# Nanobody side chains at the surface of a nuclease

The target is a nuclease, with this sequence: MGTLIDTTDVFGNRITCTHETWMGHISCGHPIMIKNMDAVVDTIQNPEVVYQSSQNPESKVYFKESDTSSYSMYTKVVTRSISNTEGEIVSAWPQKVIKGGIGDEIYHKQD

The starting nanobody, numbered sequentially along its chain, is: QVQLQESGGGLVQPGGSLRLSCAASGTNFRVYAFGWYRQAPGKERELVASITARRTTKYAESVEGRFTISRDNVKNTLYLQMNSLKPEDTAMYYCRDIATNSWGQGTQVTVSS

In silico complex, binder last:
């Protein structure tokens, strides 16, 4: 199984996404994401806010608003920890608002 | 490497006050959430208070109204003001960088008559 995304998040942790997850889960569930791998990577590297997941304590939820839309649209990326320094992307999709499965805020960019 | 150094613990009588400090380095303090946790002998470590980058706070029910968490983003220091201390507050108190899941060594608070 190949790795399609291998990047570093805002915390300095290695974040990966397998070919199987990208093609089989993210792109099938949200076909618009086929064209938006760069937005997913950017959201991991440069999020506006990150929450701990309210559903899974091992998971983080990253949000970043799109630069290319006059219509407010966020890229939402969910990761799961593999270790203290490594995680994997498990889902991603666009959303109009920041909500869904989010718990406590753990990071917010400077205003 | 994240380094968190707690100070300000000690022995205090019931009803007394203490102020804990946590000096943080090697972390992006201004943009991360931080918290104070405590662990009494034979018990699990528990959240006492947390504070987000935007200064939204959360407190354990047992300390609400008595403890105040704050942060100084110039000095990269997290504080816990503990008032009206009770023997039940006796514990090792730990600073945590929530974003990186990093912990300090702890500072002992003992409330005893």
């Amino acid at each position: 199984m190949g790795t399609l995304i291998d990047t570093t998040d805002v915390f300095g942790n290695r974040i990966t996404c397998t070919h199987e997850t990208w093609m089989g889960h993210i792109s099938c569930g949200h076909p618009i994401m086929i064209k938006n791998m760069d937005a997913v990577v950017d959201t991991i590297q440069n999020p506006e806010v990150v929450y701990q997941s309210s559903q899974n304590p091992e998971s983080k939820v990253y949000f970043k608003e799109s630069d290319t839309s006059s219509y407010s649209m966020y890229t939402k990326v969910v990761t799961r920890s593999i270790s203290n320094t490594e995680g994997e992307i498990v889902s991603a999709w666009p959303q109009k608002v920041i909500k869904g499965g989010i718990g406590d805020e753990i990071y917010h960019k400077q205003d | 490497q994240v380094q968190l150094q707690e100070s300000g613990g000690g022995l205090v009588q019931p009803g007394g006050s203490l102020r804990l400090s946590c000096a943080a380095s090697g972390t992006n303090f201004r943009v991360y959430a931080f918290g104070w946790y405590r662990q009494a002998p034979g018990k699990e470590r528990e959240l006492v208070a947390s504070i987000t980058a935007r200064r939204t706070t959360k407190y354990a029910e047992s300390v609400e109204g008595r403890f105040t968490i704050s942060r100084d983003n110039v000095k990269n220091t997290l504080y816990l003001q503990m008032n009206s201390l009770k023997p039940e507050d006796t514990a090792m108190y730990y600073c945590r960088d929530i974003a990186t899941n990093s912990w300090g060594q702890g500072t002992q608070v003992t409330v005893s008559s």

Nothing here is measured: the structures are predictions, and each effect comes from comparing one modelled interface with another.

## CDR2 and the target's His108

The first mutant carries R54L. In the starting design, the binder's Arg54 lies against the target's His108. The swap is predicted to diminish binding sharply, and the start remains the running best.

With leucine here, the model cannot place the nanobody on the target with any confidence, so there are no new contacts to inspect. One possible reason is that a purely hydrocarbon side chain suits this polar patch poorly, with the target's acidic Glu105 nearby.

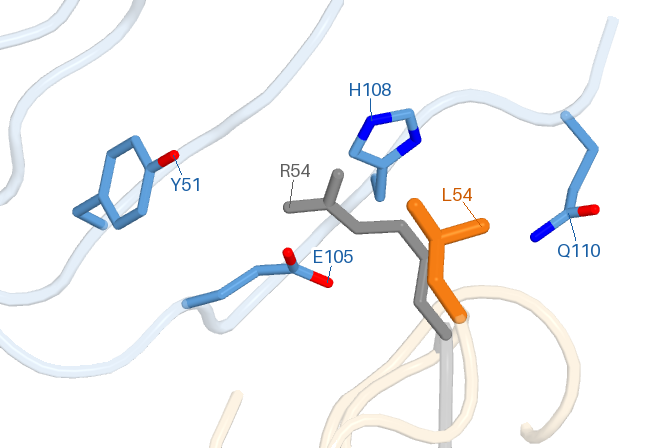
R54L near the target's Tyr51, Glu105, His108 and Gln110, with the old side chain in gray, the new one in orange and target residues in blue. Dashes in these pictures mark polar contacts in a single prediction; a bond that most other predictions lack is treated as absent in the text.

## CDR3 near Phe11 and Lys60

A99G removes the methyl group with which the binder's Ala99 rests on the target's Phe11. Computed binding goes up, and this mutant becomes the running best.

Gly99 only grazes Phe11 and Ile106. Over in CDR1, the binder's Arg30 takes over from Val31 in contacting the target's Gln110. Losing a hydrophobic contact would normally cost something, so the likely inference is that space is tight here and glycine lets the nanobody settle more comfortably.

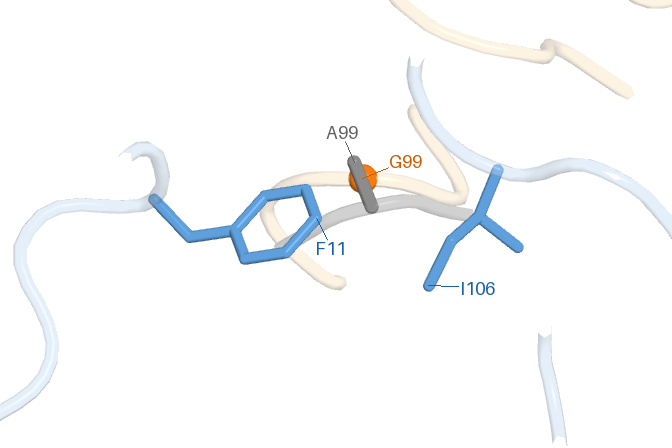
A99G with the target's Phe11 and Ile106.

Two residues along, N101R replaces the binder's Asn101, which only brushes the target's Asn84. By the model, this mutant is less likely to bind, and the swap is dropped.

Arg101 brings its positive charge close to the target's Lys60, and repulsion between them probably explains the loss. A position with almost no contact can still matter once a longer side chain reaches the target.

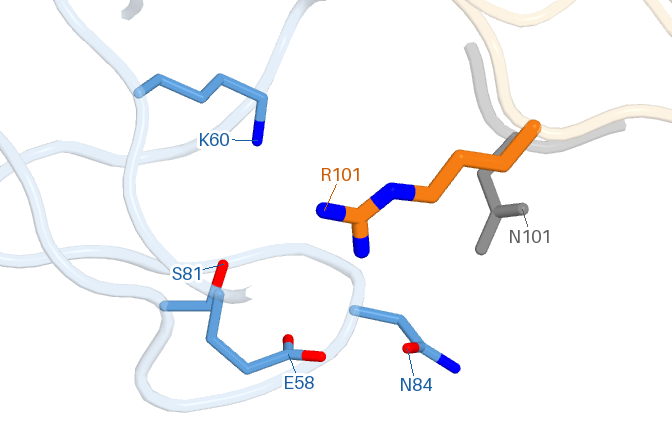
N101R with the target's Glu58, Lys60, Ser81 and Asn84.

## CDR1 along the target's Ile106 to Gln110

The binder's Ala33 makes a backbone-to-backbone hydrogen bond with the target's Ile106 and also packs against that residue. A33E puts glutamate in its place. Predicted affinity falls steeply, so alanine stays.

No reliable bound arrangement emerges. Backbone pairing holds two chains close together, and there is probably little room for a longer side chain. Burying a charge against isoleucine would add to the cost.

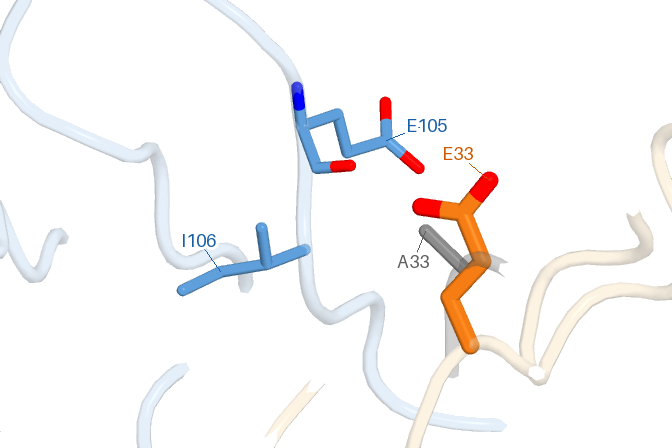
A33E with the target's Glu105 and Ile106.

V31N changes the binder's Val31, which touches the target's Tyr107 and pairs its backbone with that of His108. The swap is computed to be favorable and joins A99G in the running best.

Asn31 keeps both interactions, packs against His108 and Gln110 as well, and hydrogen bonds to the Gln110 backbone. The neighboring Arg30 also gains a hydrogen bond to Gln110, involving backbone atoms. Asparagine is about the size of valine but carries an amide, which likely lets it use a polar partner that valine's side chain cannot.

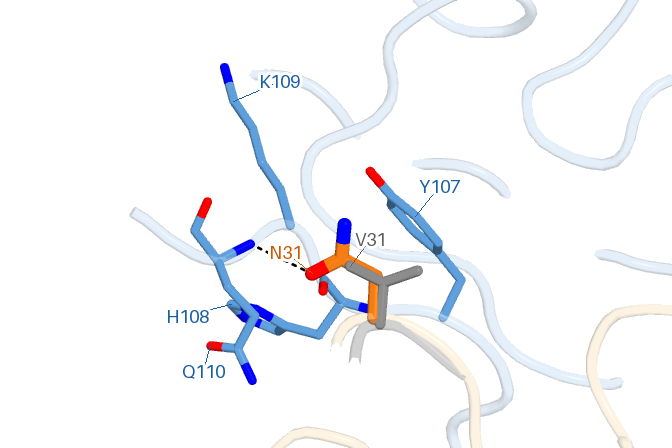
V31N with the target's Tyr107, His108, Lys109 and Gln110.

Next comes Y32W. The binder's Tyr32 sits against the target's Phe11 and Tyr107 and hydrogen bonds to the backbone of Val10. The mutant is far less likely to bind, by the model, and tyrosine is kept.

Trp32 still meets both aromatic residues, and the binder's Thr100 picks up a contact with Phe11, but the bond to Val10 is gone. These modest changes hardly explain so large a drop. The wider double ring may fit badly in a space that suits a single ring.

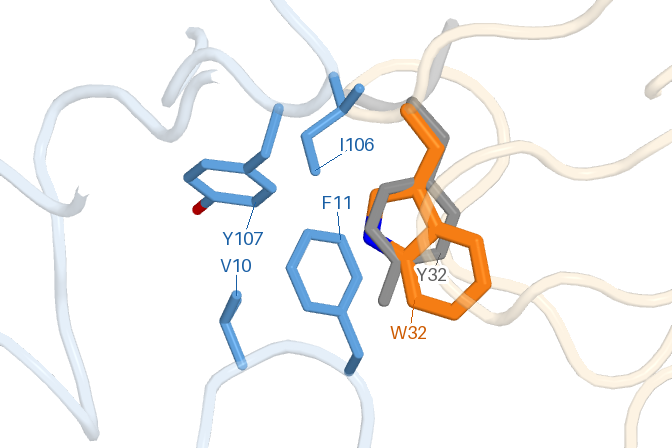
Y32W with the target's Val10, Phe11, Ile106 and Tyr107.

A33Y returns to the binder's Ala33, with its backbone bond and packing on the target's Ile106. Computed binding goes down a long way, leaving the running best unchanged.

As with glutamate, the model finds no convincing complex. Since a charged side chain and a neutral aromatic one fare alike, size is the simplest shared explanation: either could push the paired backbones apart.

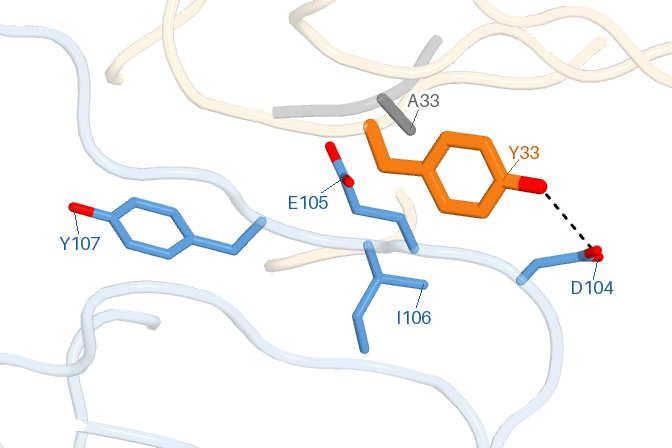
A33Y with the target's Asp104, Glu105, Ile106 and Tyr107.

## CDR3 beside Phe11 and Ile106

In G99L, leucine replaces the binder's Gly99, which makes only glancing contact with the target's Phe11 and Ile106. The swap is computed to be strongly unfavorable and is not carried forward.

Leucine might seem a natural partner for two hydrophobic residues, yet the model no longer docks the nanobody with confidence. Given that even alanine ranks below glycine, the likely problem is lack of room. The loop may also need a backbone shape that glycine adopts more easily.

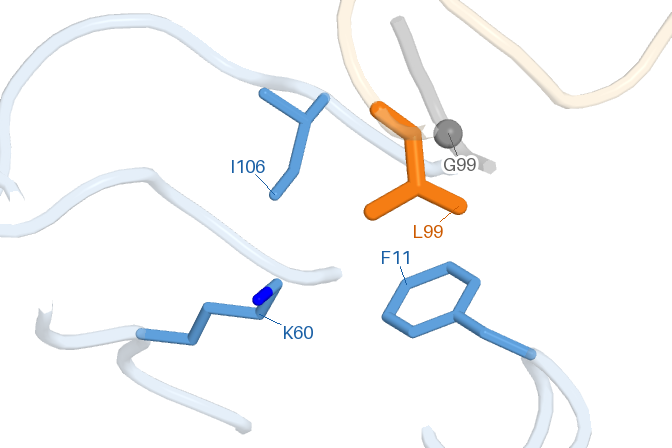
G99L with the target's Phe11, Lys60 and Ile106.

## The CDR1 contact surface and the residue behind it

N31Y exchanges the binder's Asn31 for tyrosine. The asparagine packs against the target's Tyr107, His108 and Gln110, with hydrogen bonds to the backbones of the latter two. Predicted affinity falls markedly, and Asn31 is retained.

Tyr31 preserves the backbone pairing with His108 and touches Tyr107, Lys109 and Gln110. It loses the packing on His108 and the hydrogen bond to Gln110. A large ring apparently cannot substitute for a compact amide, perhaps because tyrosine's hydroxyl sits too far out to reach the same partner.

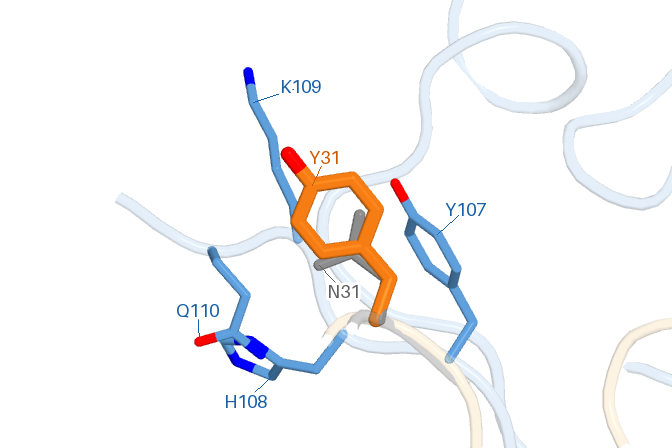
N31Y with the target's Tyr107, His108, Lys109 and Gln110.

F34M alters the binder's Phe34, which has no persistent contact with the target. It is predicted to boost binding, so the running best now carries V31N/F34M/A99G.

Met34 makes no lasting contact either, and the differences appear elsewhere. The binder's Tyr32 now packs on the target's Val10 and Thr100 on Phe11, while Arg30 gives up its hydrogen bond to Gln110. This position usually points into a nanobody's core, so a more flexible side chain may subtly reposition the loops, although the contacts alone do not establish that.

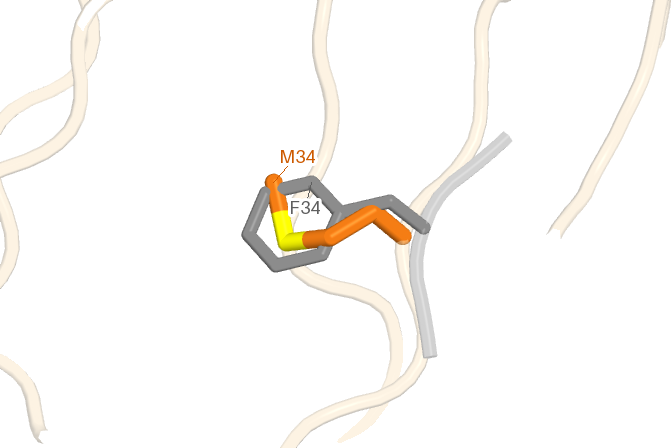
F34M, with no target residue close enough to be drawn.

Y32I takes the ring away from the binder's Tyr32, which now packs on the target's Val10, Phe11 and Tyr107 and still hydrogen bonds to the Val10 backbone. Computed binding goes down, and the swap is set aside.

Ile32 has only faint contact with Ile106 and Tyr107, and none with Val10 or Phe11. Being hydrophobic seems insufficient here: a short, branched side chain probably cannot span the gap that a flat ring fills.

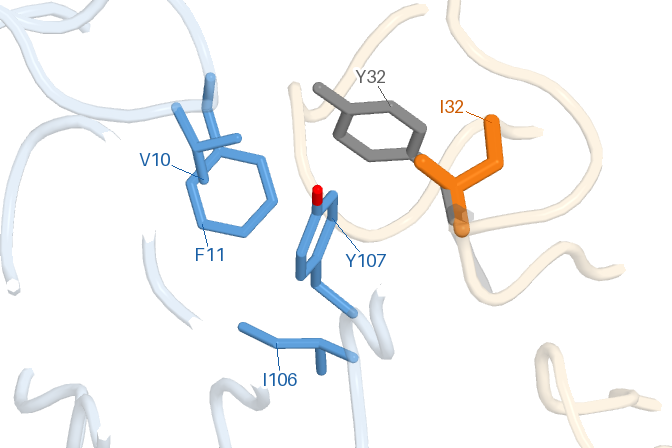
Y32I with the target's Val10, Phe11, Ile106 and Tyr107.

Y32F removes only the hydroxyl from the same tyrosine, with its bond to the target's Val10 and its packing on Val10, Phe11 and Tyr107. Predicted affinity is essentially unchanged, and the running best keeps tyrosine.

Phe32 holds on to Phe11 and Tyr107 but lets go of Val10 entirely. This comparison suggests that the ring does most of the work and the hydrogen bond adds little. It also makes the missing bond an unlikely explanation for the result with tryptophan.

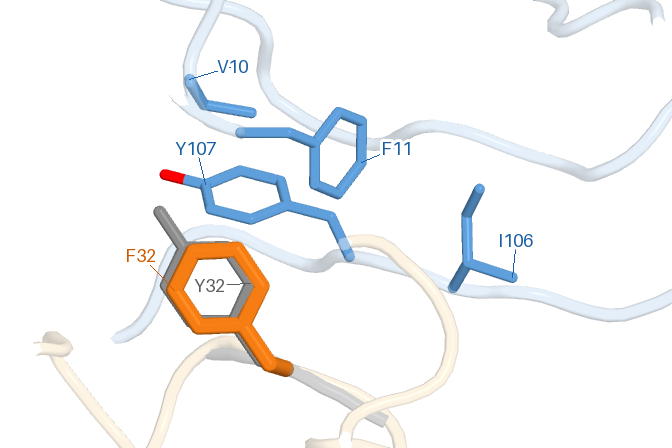
Y32F with the target's Val10, Phe11, Ile106 and Tyr107.

## CDR2 and the target's Glu105

In the running best, the binder's Arg54 forms a salt bridge with the target's Glu105 as well as lying against His108. R54T makes this side chain short and neutral. By the model, the mutant is about as likely to bind as before, so arginine remains.

Thr54 packs on both Glu105 and His108 and hydrogen bonds to Glu105 through side-chain and backbone interactions. The binder's Ala53 adds a backbone hydrogen bond to the same glutamate. These bonds plausibly make up for the salt bridge. Leucine, tried in the starting design, has no polar group to offer, so polarity may matter more here than charge.

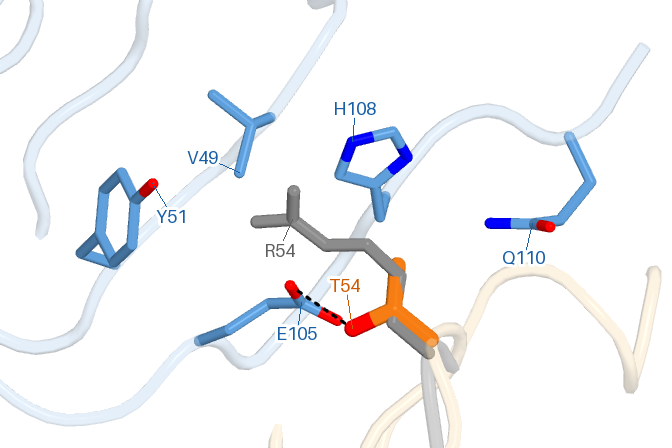
R54T with the target's Val49, Tyr51, Glu105, His108 and Gln110.

## CDR3 among Phe11, Lys60 and Ile106

G99Y places an aromatic ring where the binder's Gly99 lightly touches the target's Phe11, Lys60 and Ile106. The swap is predicted to diminish binding severely, and glycine stays.

The model yields no trustworthy placement for this mutant. Glycine now ranks above alanine and far above leucine and tyrosine, a pattern consistent with a crowded site.

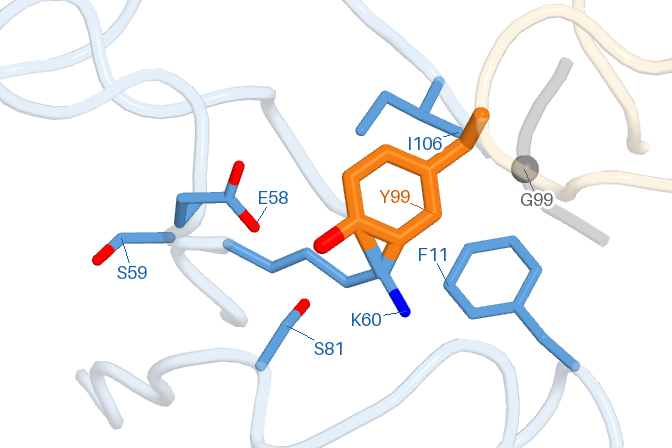
G99Y with nearby target residues, including Phe11, Lys60 and Ile106.

## CDR1 on either side of Tyr107

N31F replaces the binder's Asn31, which in the running best contacts the target's Tyr107, His108 and Lys109 and hydrogen bonds to the backbones of His108 and Gln110. The change is computed to be unfavorable, and asparagine is kept.

Phe31 behaves much as tyrosine does at this position. It keeps the backbone pairing and touches Tyr107, Lys109 and Gln110, but forfeits the His108 packing and the Gln110 hydrogen bond. The shared losses suggest that the amide matters. The contacts do not explain why phenylalanine costs less than tyrosine, and the two are tested in different backgrounds.

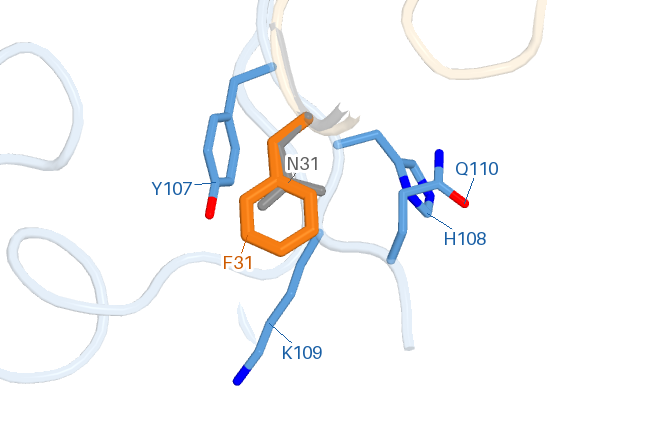
N31F with the target's Tyr107, His108, Lys109 and Gln110.

Y32W is now tried with Met34 present, where the binder's Tyr32 bonds to the target's Val10 backbone and packs on Val10, Phe11 and Tyr107. Computed binding goes down sharply, and the running best stands.

Trp32 again retains Phe11 and Tyr107 and loses Val10. Phenylalanine has the same contact partners at no evident cost, so the bulk or shape of tryptophan is the likelier cause.

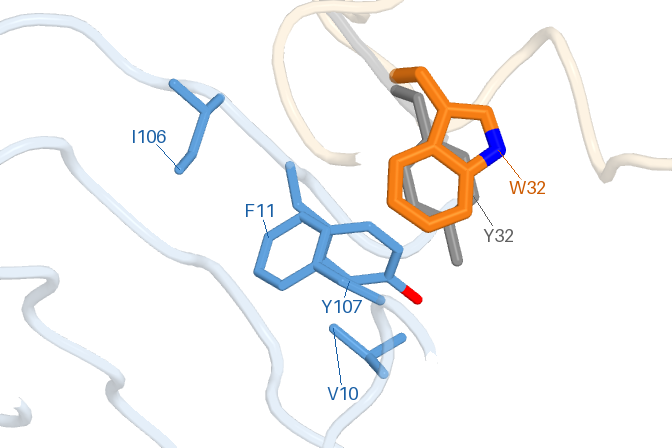
Y32W in the Met34 background, with the target's Val10, Phe11, Ile106 and Tyr107.

## The whole interface

The best design overall is V31N/F34M/A99G. By the model it is far more likely to bind than the start, and its interface is predicted with confidence.

Its sequence is: QVQLQESGGGLVQPGGSLRLSCAASGTNFRNYAMGWYRQAPGKERELVASITARRTTKYAESVEGRFTISRDNVKNTLYLQMNSLKPEDTAMYYCRDIGTNSWGQGTQVTVSS

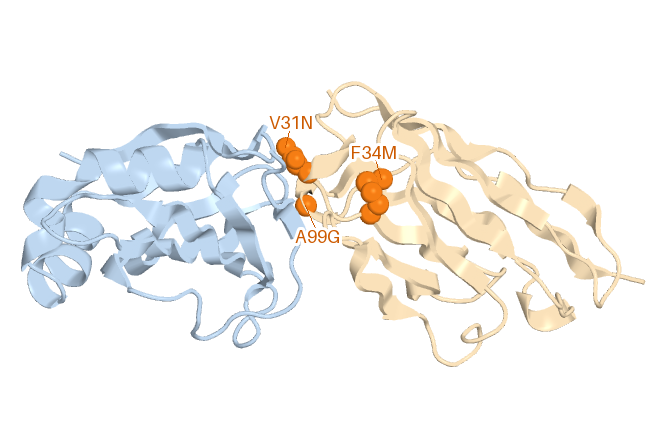
The whole final complex, with the target in pale blue, the binder in pale orange and the side chains that differ from the start as orange spheres.

The predictions favor a binder whose CDR1 pairs closely with the target's backbone at Ile106 and His108. That calls for a small residue, alanine, at binder position 33 and a compact polar one, asparagine, at 31, where it can hydrogen bond to the Gln110 backbone. Between them, position 32 needs a single aromatic ring, tyrosine or phenylalanine, against the target's Phe11 and Tyr107. Behind this surface, methionine is preferred to phenylalanine at 34.

In CDR2, the model favors a polar partner for the target's Glu105 at position 54, with arginine and threonine about equal. The binder's Lys58 forms a salt bridge with Asp104, while Arg30, Thr52, Ala53 and Thr100 add packing, though none of these is tested by a swap. In CDR3, glycine is favored at 99.

The predictions argue against larger side chains at 33 and 99, aromatic rings at 31, tryptophan or isoleucine at 32, leucine at 54, and a positive charge at 101 near the target's Lys60.